Client: The target is an SCP domain-containing protein from Papaver.

Target sequence: MKLIFLTVSALLVSVSPAQGTEYLNPHNAARVAVNDVSMIWSTVVAAFAQTYANQRISSCANTPPSGSTYGENIAYSPNSFFSASDAVARWVSEKDNYDRPANTCNPGTICTRYTQVVWNNSIQLGCARVTCAGNTGALVVCNYSPKGNIAGQVPYAV

Starting minibinder: MSLFDAADEIYALAQSGKASKKELKKAAKKFLKLVKKNKNSANARIARYYKDQLEKVIGPEFFEF

Modelled complex:
Amino acid sequence: MKLIFLTVSALLVSVSPAQGTEYLNPHNAARVAVNDVSMIWSTVVAAFAQTYANQRISSCANTPPSGSTYGENIAYSPNSFFSASDAVARWVSEKDNYDRPANTCNPGTICTRYTQVVWNNSIQLGCARVTCAGNTGALVVCNYSPKGNIAGQVPYAV
Amino acid sequence: MSLFDAADEIYALAQSGKASKKELKKAAKKFLKLVKKNKNSANARIARYYKDQLEKVIGPEFFEF
């Protein structure tokens, strides 16, 4: 007869959108395409990304690598509505630059943002987005654990 | 120059409040060239999406012909 009070706490946990869905879904779509294991969201990794992104609000366009031991992808756009899905799509678009048989980027191009997205051994994802000061754009930071793009290794099995 | 660099140039010009119609048209022409280059690639859908968004930002007339 005391069934009513058991559910309230669980419902409060589910009120927020599932954490990182806007980042996870496009990452995991790219990973499924190469038969990778899907990533899970990490609140620890996301807190790092949020802290770093917050530090950059006044100078988004010139955002350097954070220097952490995580894998990392950074995207900036002067479009203040630049979204999580926009950032991940931009990184995944580097698939066109990646030569998997040779495990190289095509000459004169960058592919390492894509290879980090699909890096099989990177299991945890954490990301953050900030609107840059003065409405000058948006910055997205994603971090990956374990770090990918290890020299001499391939991102996924063929 | 990537498709995304060209799109970002248009956003930056529009946001500045100082860009002439000529500057916007020139940036739009560069962007359209990259959309065409991508029409048969894995990025074709993204290129289309960005074209549609940029038309809302500066107007479709900048992307004619």

Consultant: Every structure and every effect on binding here is a model's prediction, with nothing measured.

Client: What do the binder replacements N43F and Y50F do?

Consultant: Both sit in helix 3, with no assignable partners because the starting design has no reliable placement on the target. The predicted effect is negative. The mutant is not reliably placed either, so contacts cannot explain the result.

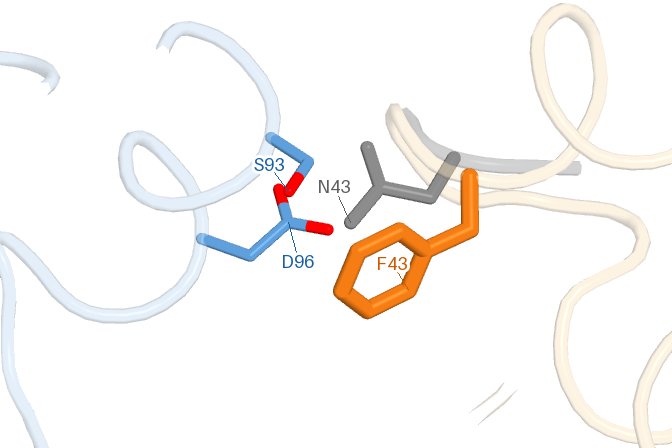
Binder replacement N43F near target S93 and D96, with the old side chain gray, the new one orange and target residues blue. These views use one predicted model apiece and draw its polar contacts as dashes; the text counts only contacts that most of the models share.

Client: And D8N with N43R, again on the starting design?

Consultant: D8 in helix 1, like N43, has no dependable contacts to lose. The modelled interface deteriorates. This more positively charged mutant still finds no definite site, and the starting design stays.

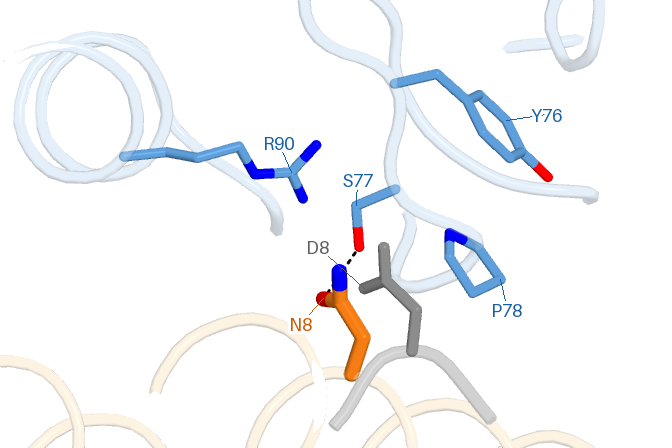
D8N beside target Y76, S77, P78 and R90.

Client: What about A42E, N43F and Y49K together?

Consultant: A42 lies in the loop before helix 3 and the others within that helix, all without defined partners. The modelled interface improves greatly, making this the best design so far.

The binder now docks convincingly: E42 forms a salt bridge with target K95, K49 forms another with target D86, and F43 rests against target A89 and S93. Complementary charges flanking an aromatic ring plausibly fix the orientation, though no single replacement can take the credit. All three carry forward.

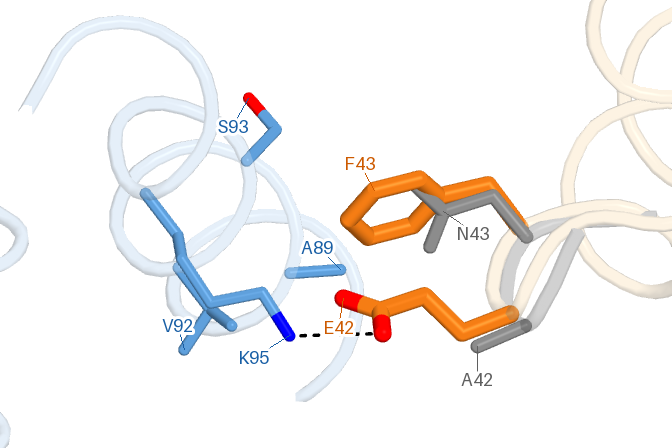
N43F and A42E near target A89, V92, S93 and K95, with the old binder laid onto the new pose.

Client: How does that design respond to F4Q and D8Q?

Consultant: In helix 1, F4 lies against target A89 and R90. D8 touches target S77 and P78, hydrogen-bonds to S77 and forms a salt bridge with R90. The predicted effect is strongly negative, and the docking becomes uncertain. Glutamine supplies neither a broad nonpolar face nor a negative charge, and either loss could matter.

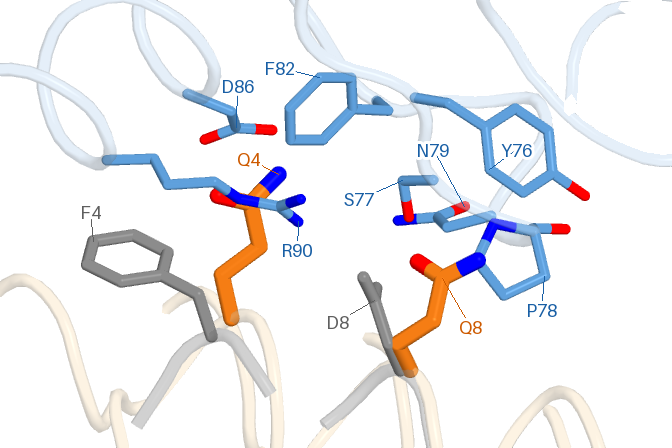
F4Q and D8Q overlaid on the earlier pose, near target S77, P78 and R90.

Client: Suppose the replacements are D8L, Y11I and F43H.

Consultant: D8 engages target S77, P78 and R90, while F43 covers target A89 and S93. Y11, in helix 1, leans on target P78 and N79 and hydrogen-bonds to the latter. The modelled interface deteriorates sharply, leaving no trustworthy arrangement. Leucine and isoleucine cannot make those polar bonds, and histidine is more polar than phenylalanine, so several causes are possible.

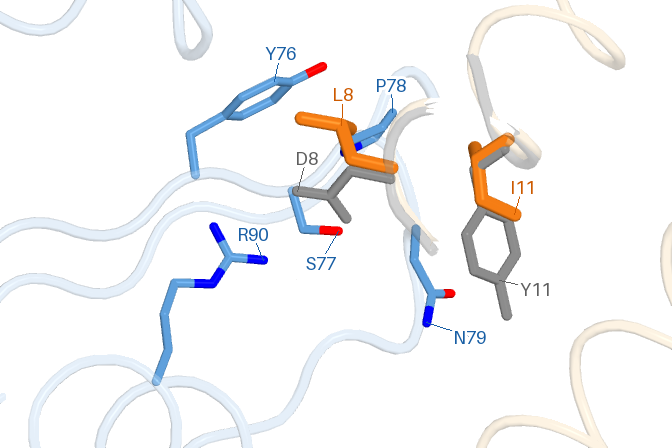
D8L and Y11I overlaid on the earlier pose, near target S77, P78, N79 and R90.

Client: What happens with F4Y and D8N?

Consultant: Both original residues meet target R90, F4 through packing and D8 through charge. The predicted effect is very negative, with no settled docking. Although the shapes barely change, the added hydroxyl or the missing charge may be enough to unsettle the region around that arginine.

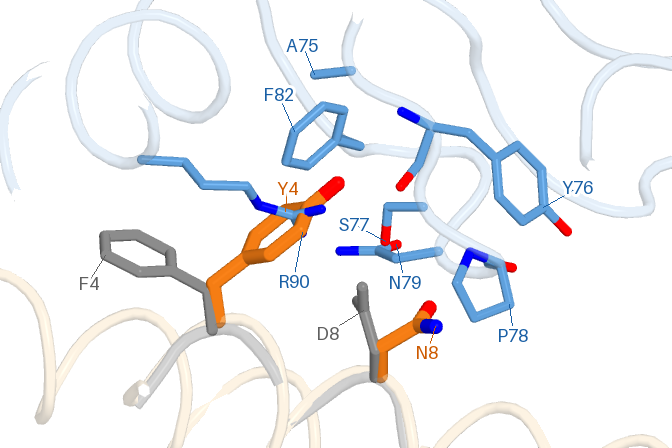
F4Y and D8N overlaid on the earlier pose, near target S77, F82 and R90.

Client: And A7S with Y50F?

Consultant: A7 in helix 1 has no consistent target partner, and Y50 sits against target D86. The modelled interface improves substantially, so both replacements enter the best design so far.

F50 keeps the D86 contact and also reaches target F82. Removing the hydroxyl may let the ring settle beside that nonpolar side chain. S7 makes no lasting contact, but an indirect contribution remains possible. Y50F also appears in the first mutant, so its value may depend on a binder that already docks.

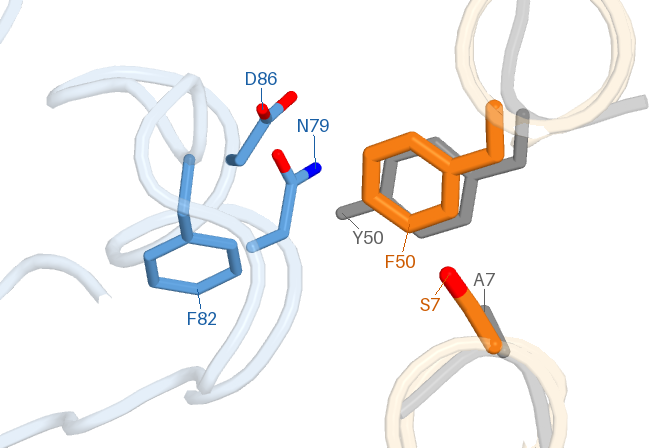
Y50F and A7S with target N79, F82 and D86.

Client: What comes of D5Y and Q53S on that background?

Consultant: D5 in helix 1 forms a salt bridge with target R90, and Q53 in helix 3 hydrogen-bonds to target N79. Here the predicted effect is strongly negative. Y5 still touches R90 but cannot pair with its charge, while S53 seems too short to reach N79. Binder F50 also loses target F82. Packing apparently does not make up for the lost polar bonds.

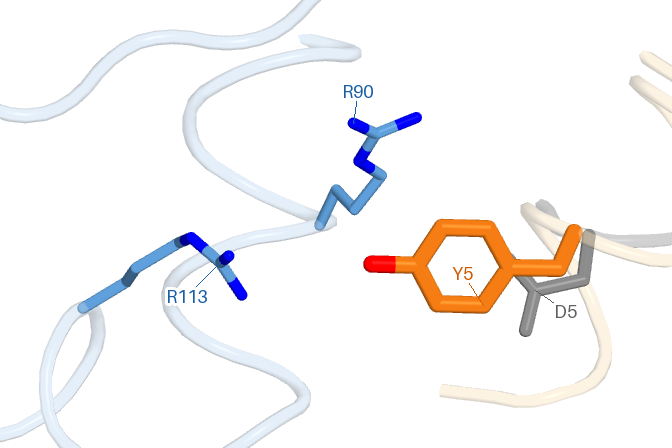
D5Y beside target R90 and R113.

Client: How about F4T, Y11Q and Q53W?

Consultant: F4 covers target A89 and R90, Y11 meets target P78 and N79, and Q53 also bonds to N79. The modelled interface deteriorates greatly, and the mutant has no clear placement. Removing both rings from helix 1 may cost too much packing, or the bulky tryptophan may fit poorly.

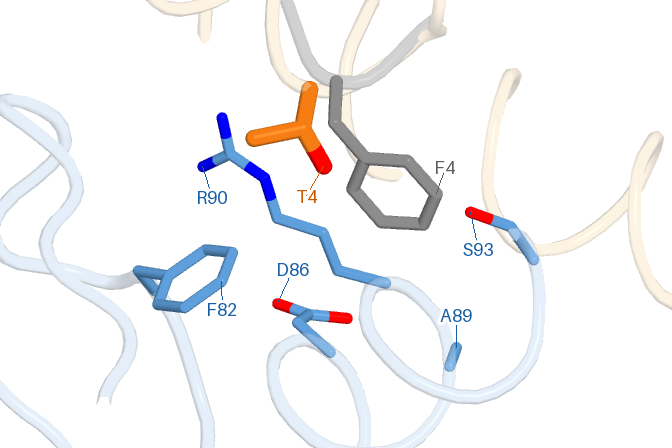
F4T overlaid on the earlier pose, near target F82, A89 and R90.

Client: What do F4L, Y11E and E42Q give?

Consultant: These alter the same rings, at target A89 and R90 and at P78 and N79, along with the salt bridge to target K95. A large negative effect is predicted, without a dependable docking. Leucine stays hydrophobic, but its own suitability is obscured by the accompanying losses of tyrosine and the loop's charge.

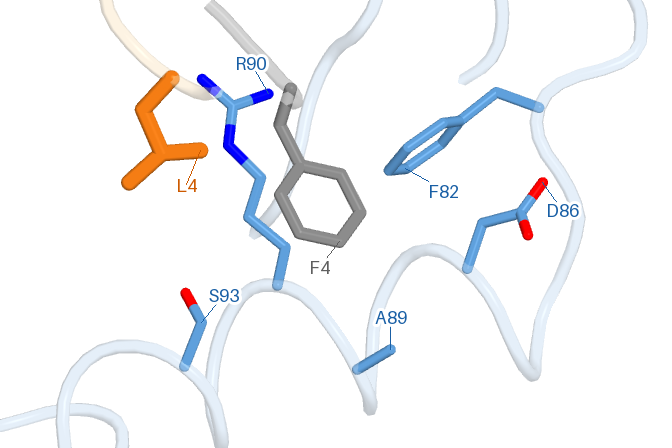
F4L overlaid on the earlier pose, near target A89, R90 and S93.

Client: And F4S paired with E42Y?

Consultant: F4 rests on target A89 and R90, and E42 pairs with target K95. The modelled interface deteriorates severely, and no new contacts can be trusted. Serine probably leaves a gap where the ring sits, while tyrosine cannot reproduce the salt bridge.

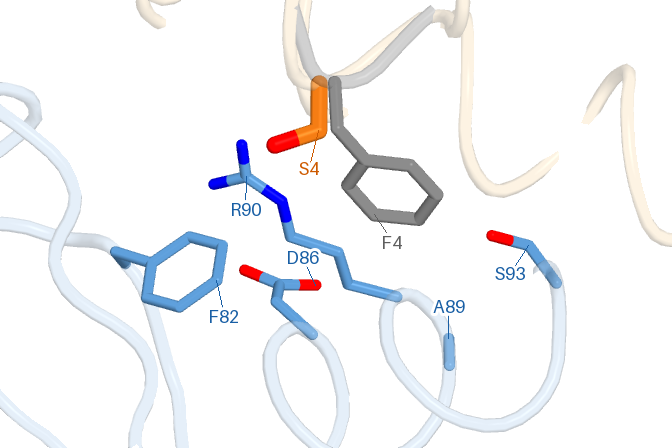
F4S overlaid on the earlier pose, near target D86, A89 and R90.

Client: What if the mutant carries L3F, F43L and F50Y?

Consultant: L3 in helix 1 has no regular partner, F43 touches target A89 and S93, and F50 touches target F82 and D86. The predicted effect is heavily negative. F3 gains no stable contact, L43 retains only S93, and Y50 retains only D86. Thinner nonpolar packing along helix 3 is a likely explanation.

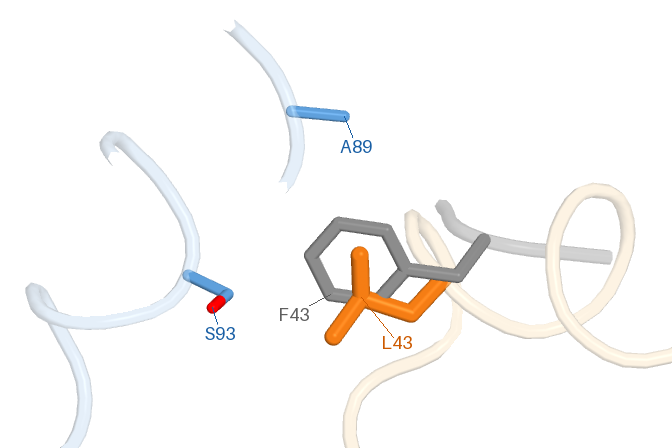
F43L beside target A89 and S93.

Client: Where do F4D, D8Y and Y11Q lead?

Consultant: The original residues line one face of helix 1, together contacting target S77, P78, N79, A89 and R90. The modelled interface deteriorates markedly, and the binder's position becomes unclear. Swapping where the ring and the acid sit may defeat both interactions with R90, although Y11Q could also contribute.

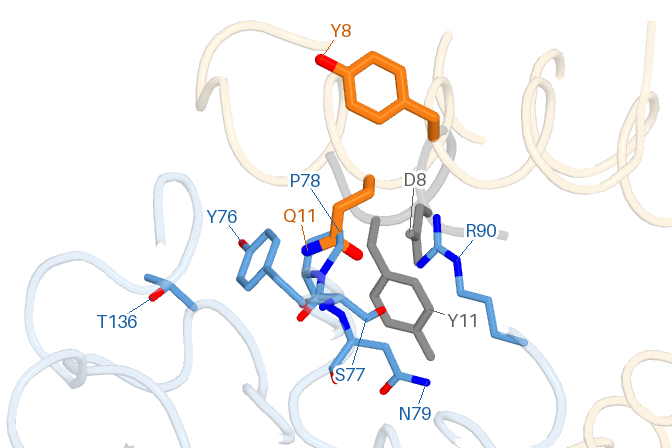
Y11Q and D8Y overlaid on the earlier pose, near target S77, P78, N79 and R90.

Client: How do F4I and Y11L fare?

Consultant: F4 lies over target A89 and R90, and Y11 over target P78 and N79. The predicted effect is strongly negative, with no credible docking. Hydrophobicity alone seems insufficient: branched side chains lack the flat ring surfaces, and leucine cannot supply tyrosine's hydrogen bond to N79.

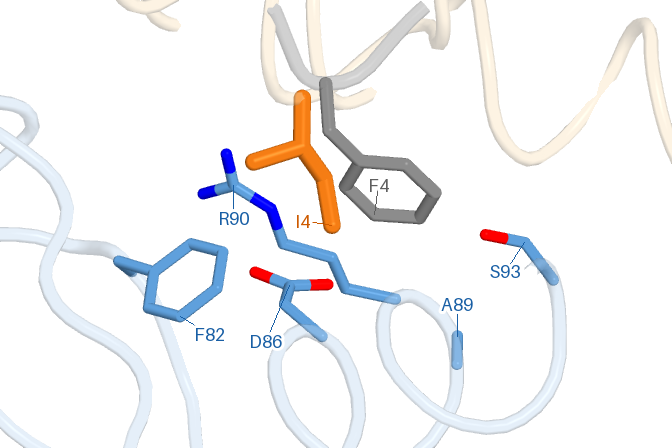
F4I overlaid on the earlier pose, near target F82, A89 and R90.

Client: What about Q15I and K49V?

Consultant: Q15 in helix 1 hydrogen-bonds to the backbone of target P78, and K49 pairs with target D86. The modelled interface deteriorates greatly, and the mutant lacks a defined placement. Neither nonpolar side chain can maintain those bonds, which may help orient the two helices.

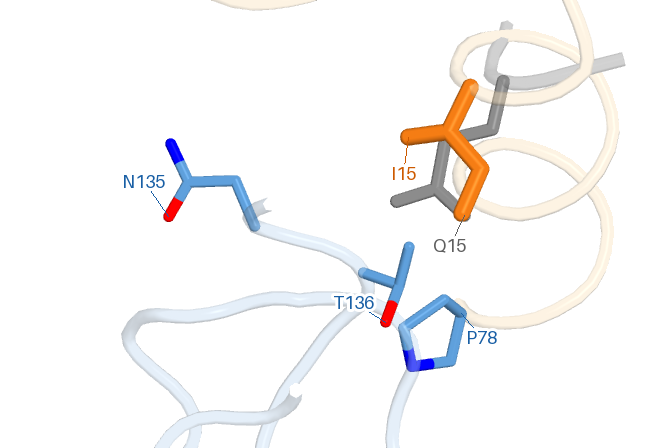
Q15I near target P78, N135 and T136.

Client: And the combination of F4Y, Q15L and E42V?

Consultant: F4 meets target A89 and R90, Q15 the target's P78 backbone, and E42 target K95. The predicted effect is negative, and large. Y4 keeps its neighbors and L15 nestles against target P78 and T136, but V42 has no lasting partner. Elsewhere, binder F43 loses target A89 and binder F50 loses target F82. The lost polar bonds and loosened helix 3 probably outweigh the new packing.

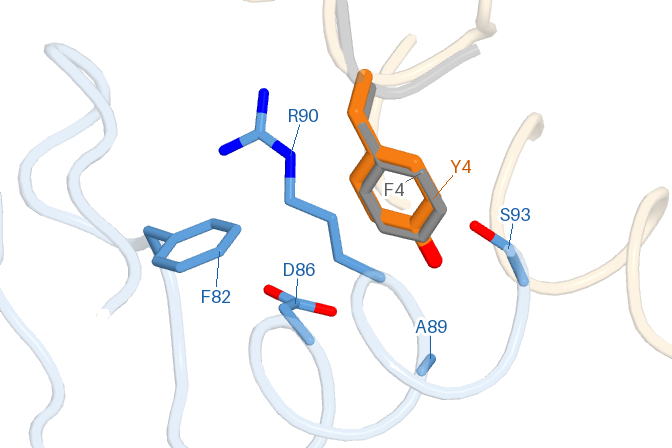
F4Y among target F82, D86, A89, R90 and S93.

Client: What happens with Y11V and F43I?

Consultant: Y11 contacts target P78 and N79, and F43 contacts target A89 and S93. The modelled interface deteriorates. V11 keeps both neighbors without the hydrogen bond, I43 makes no sustained contact, and binder F50 slips off target F82. The shorter, branched side chains may lack the reach of the rings.

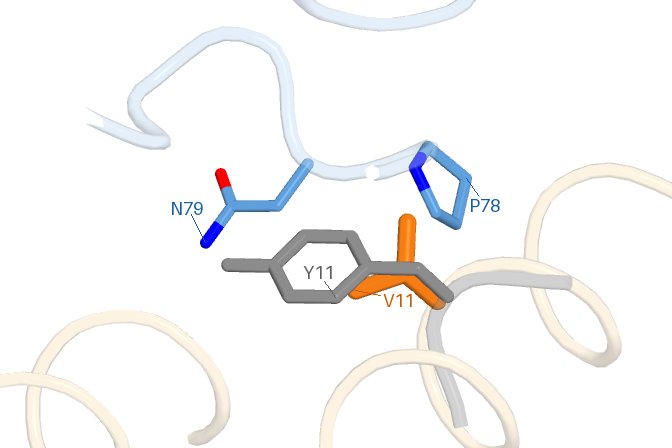
Y11V beside target P78 and N79.

Client: How about R45P and R48E?

Consultant: Both arginines lie in helix 3, and neither consistently touches the target. The predicted effect is positive, and this mutant becomes the best design so far. P45 and E48 have no regular partners either, so contacts do not explain the gain. Proline near the helix's start might restrain the backbone, or the reduced positive charge might help, but both ideas are speculative.

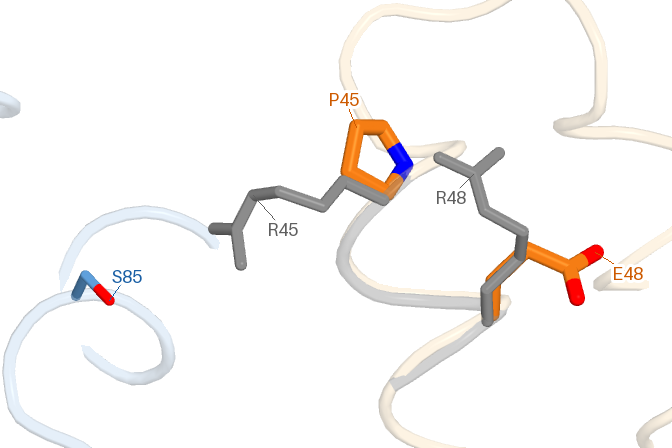
R45P and R48E with target S85.

Client: Which design is best overall?

Consultant: The one carrying A7S, A42E, N43F, R45P, R48E, Y49K and Y50F. Its modelled interface improves greatly on the start and is predicted with confidence.

Final sequence: MSLFDASDEIYALAQSGKASKKELKKAAKKFLKLVKKNKNSEFAPIAEKFKDQLEKVIGPEFFEF

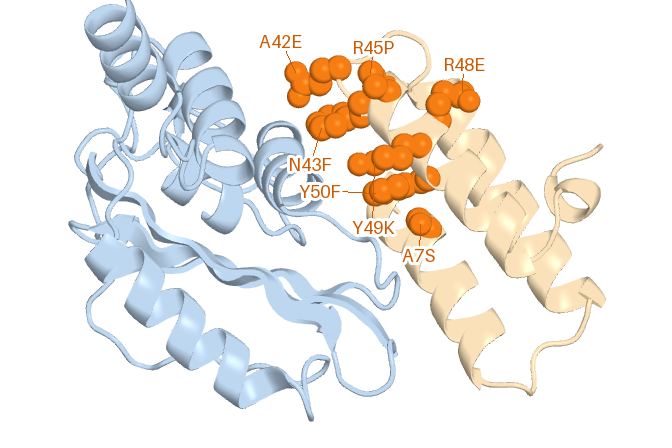
The whole final complex, with the target pale blue, the binder pale orange and side chains that differ from the start as orange spheres.

Client: What does this target want from a binder?

Consultant: The predictions favor aromatic packing bordered by matching charges. On binder helix 1, that means phenylalanine at 4 against target A89 and R90, and acids at 5 and 8 pairing with R90, with D8 also bonding to target S77. Tyrosine at 11 covers target P78 and N79, and glutamine at 15 bonds to the P78 backbone.

In the binder's loop and helix 3, they favor glutamate at 42 for target K95, lysine at 49 for target D86, and glutamine at 53 for target N79. Phenylalanine suits both 43, against target A89 and S93, and 50, against target F82 and D86.

They disfavor mutants that shrink those rings, add hydroxyls at 4 or 50, or remove salt bridges and hydrogen bonds, even in exchange for hydrophobic bulk. Because every mutant combines replacements, each position's preference is an inference from the overall pattern.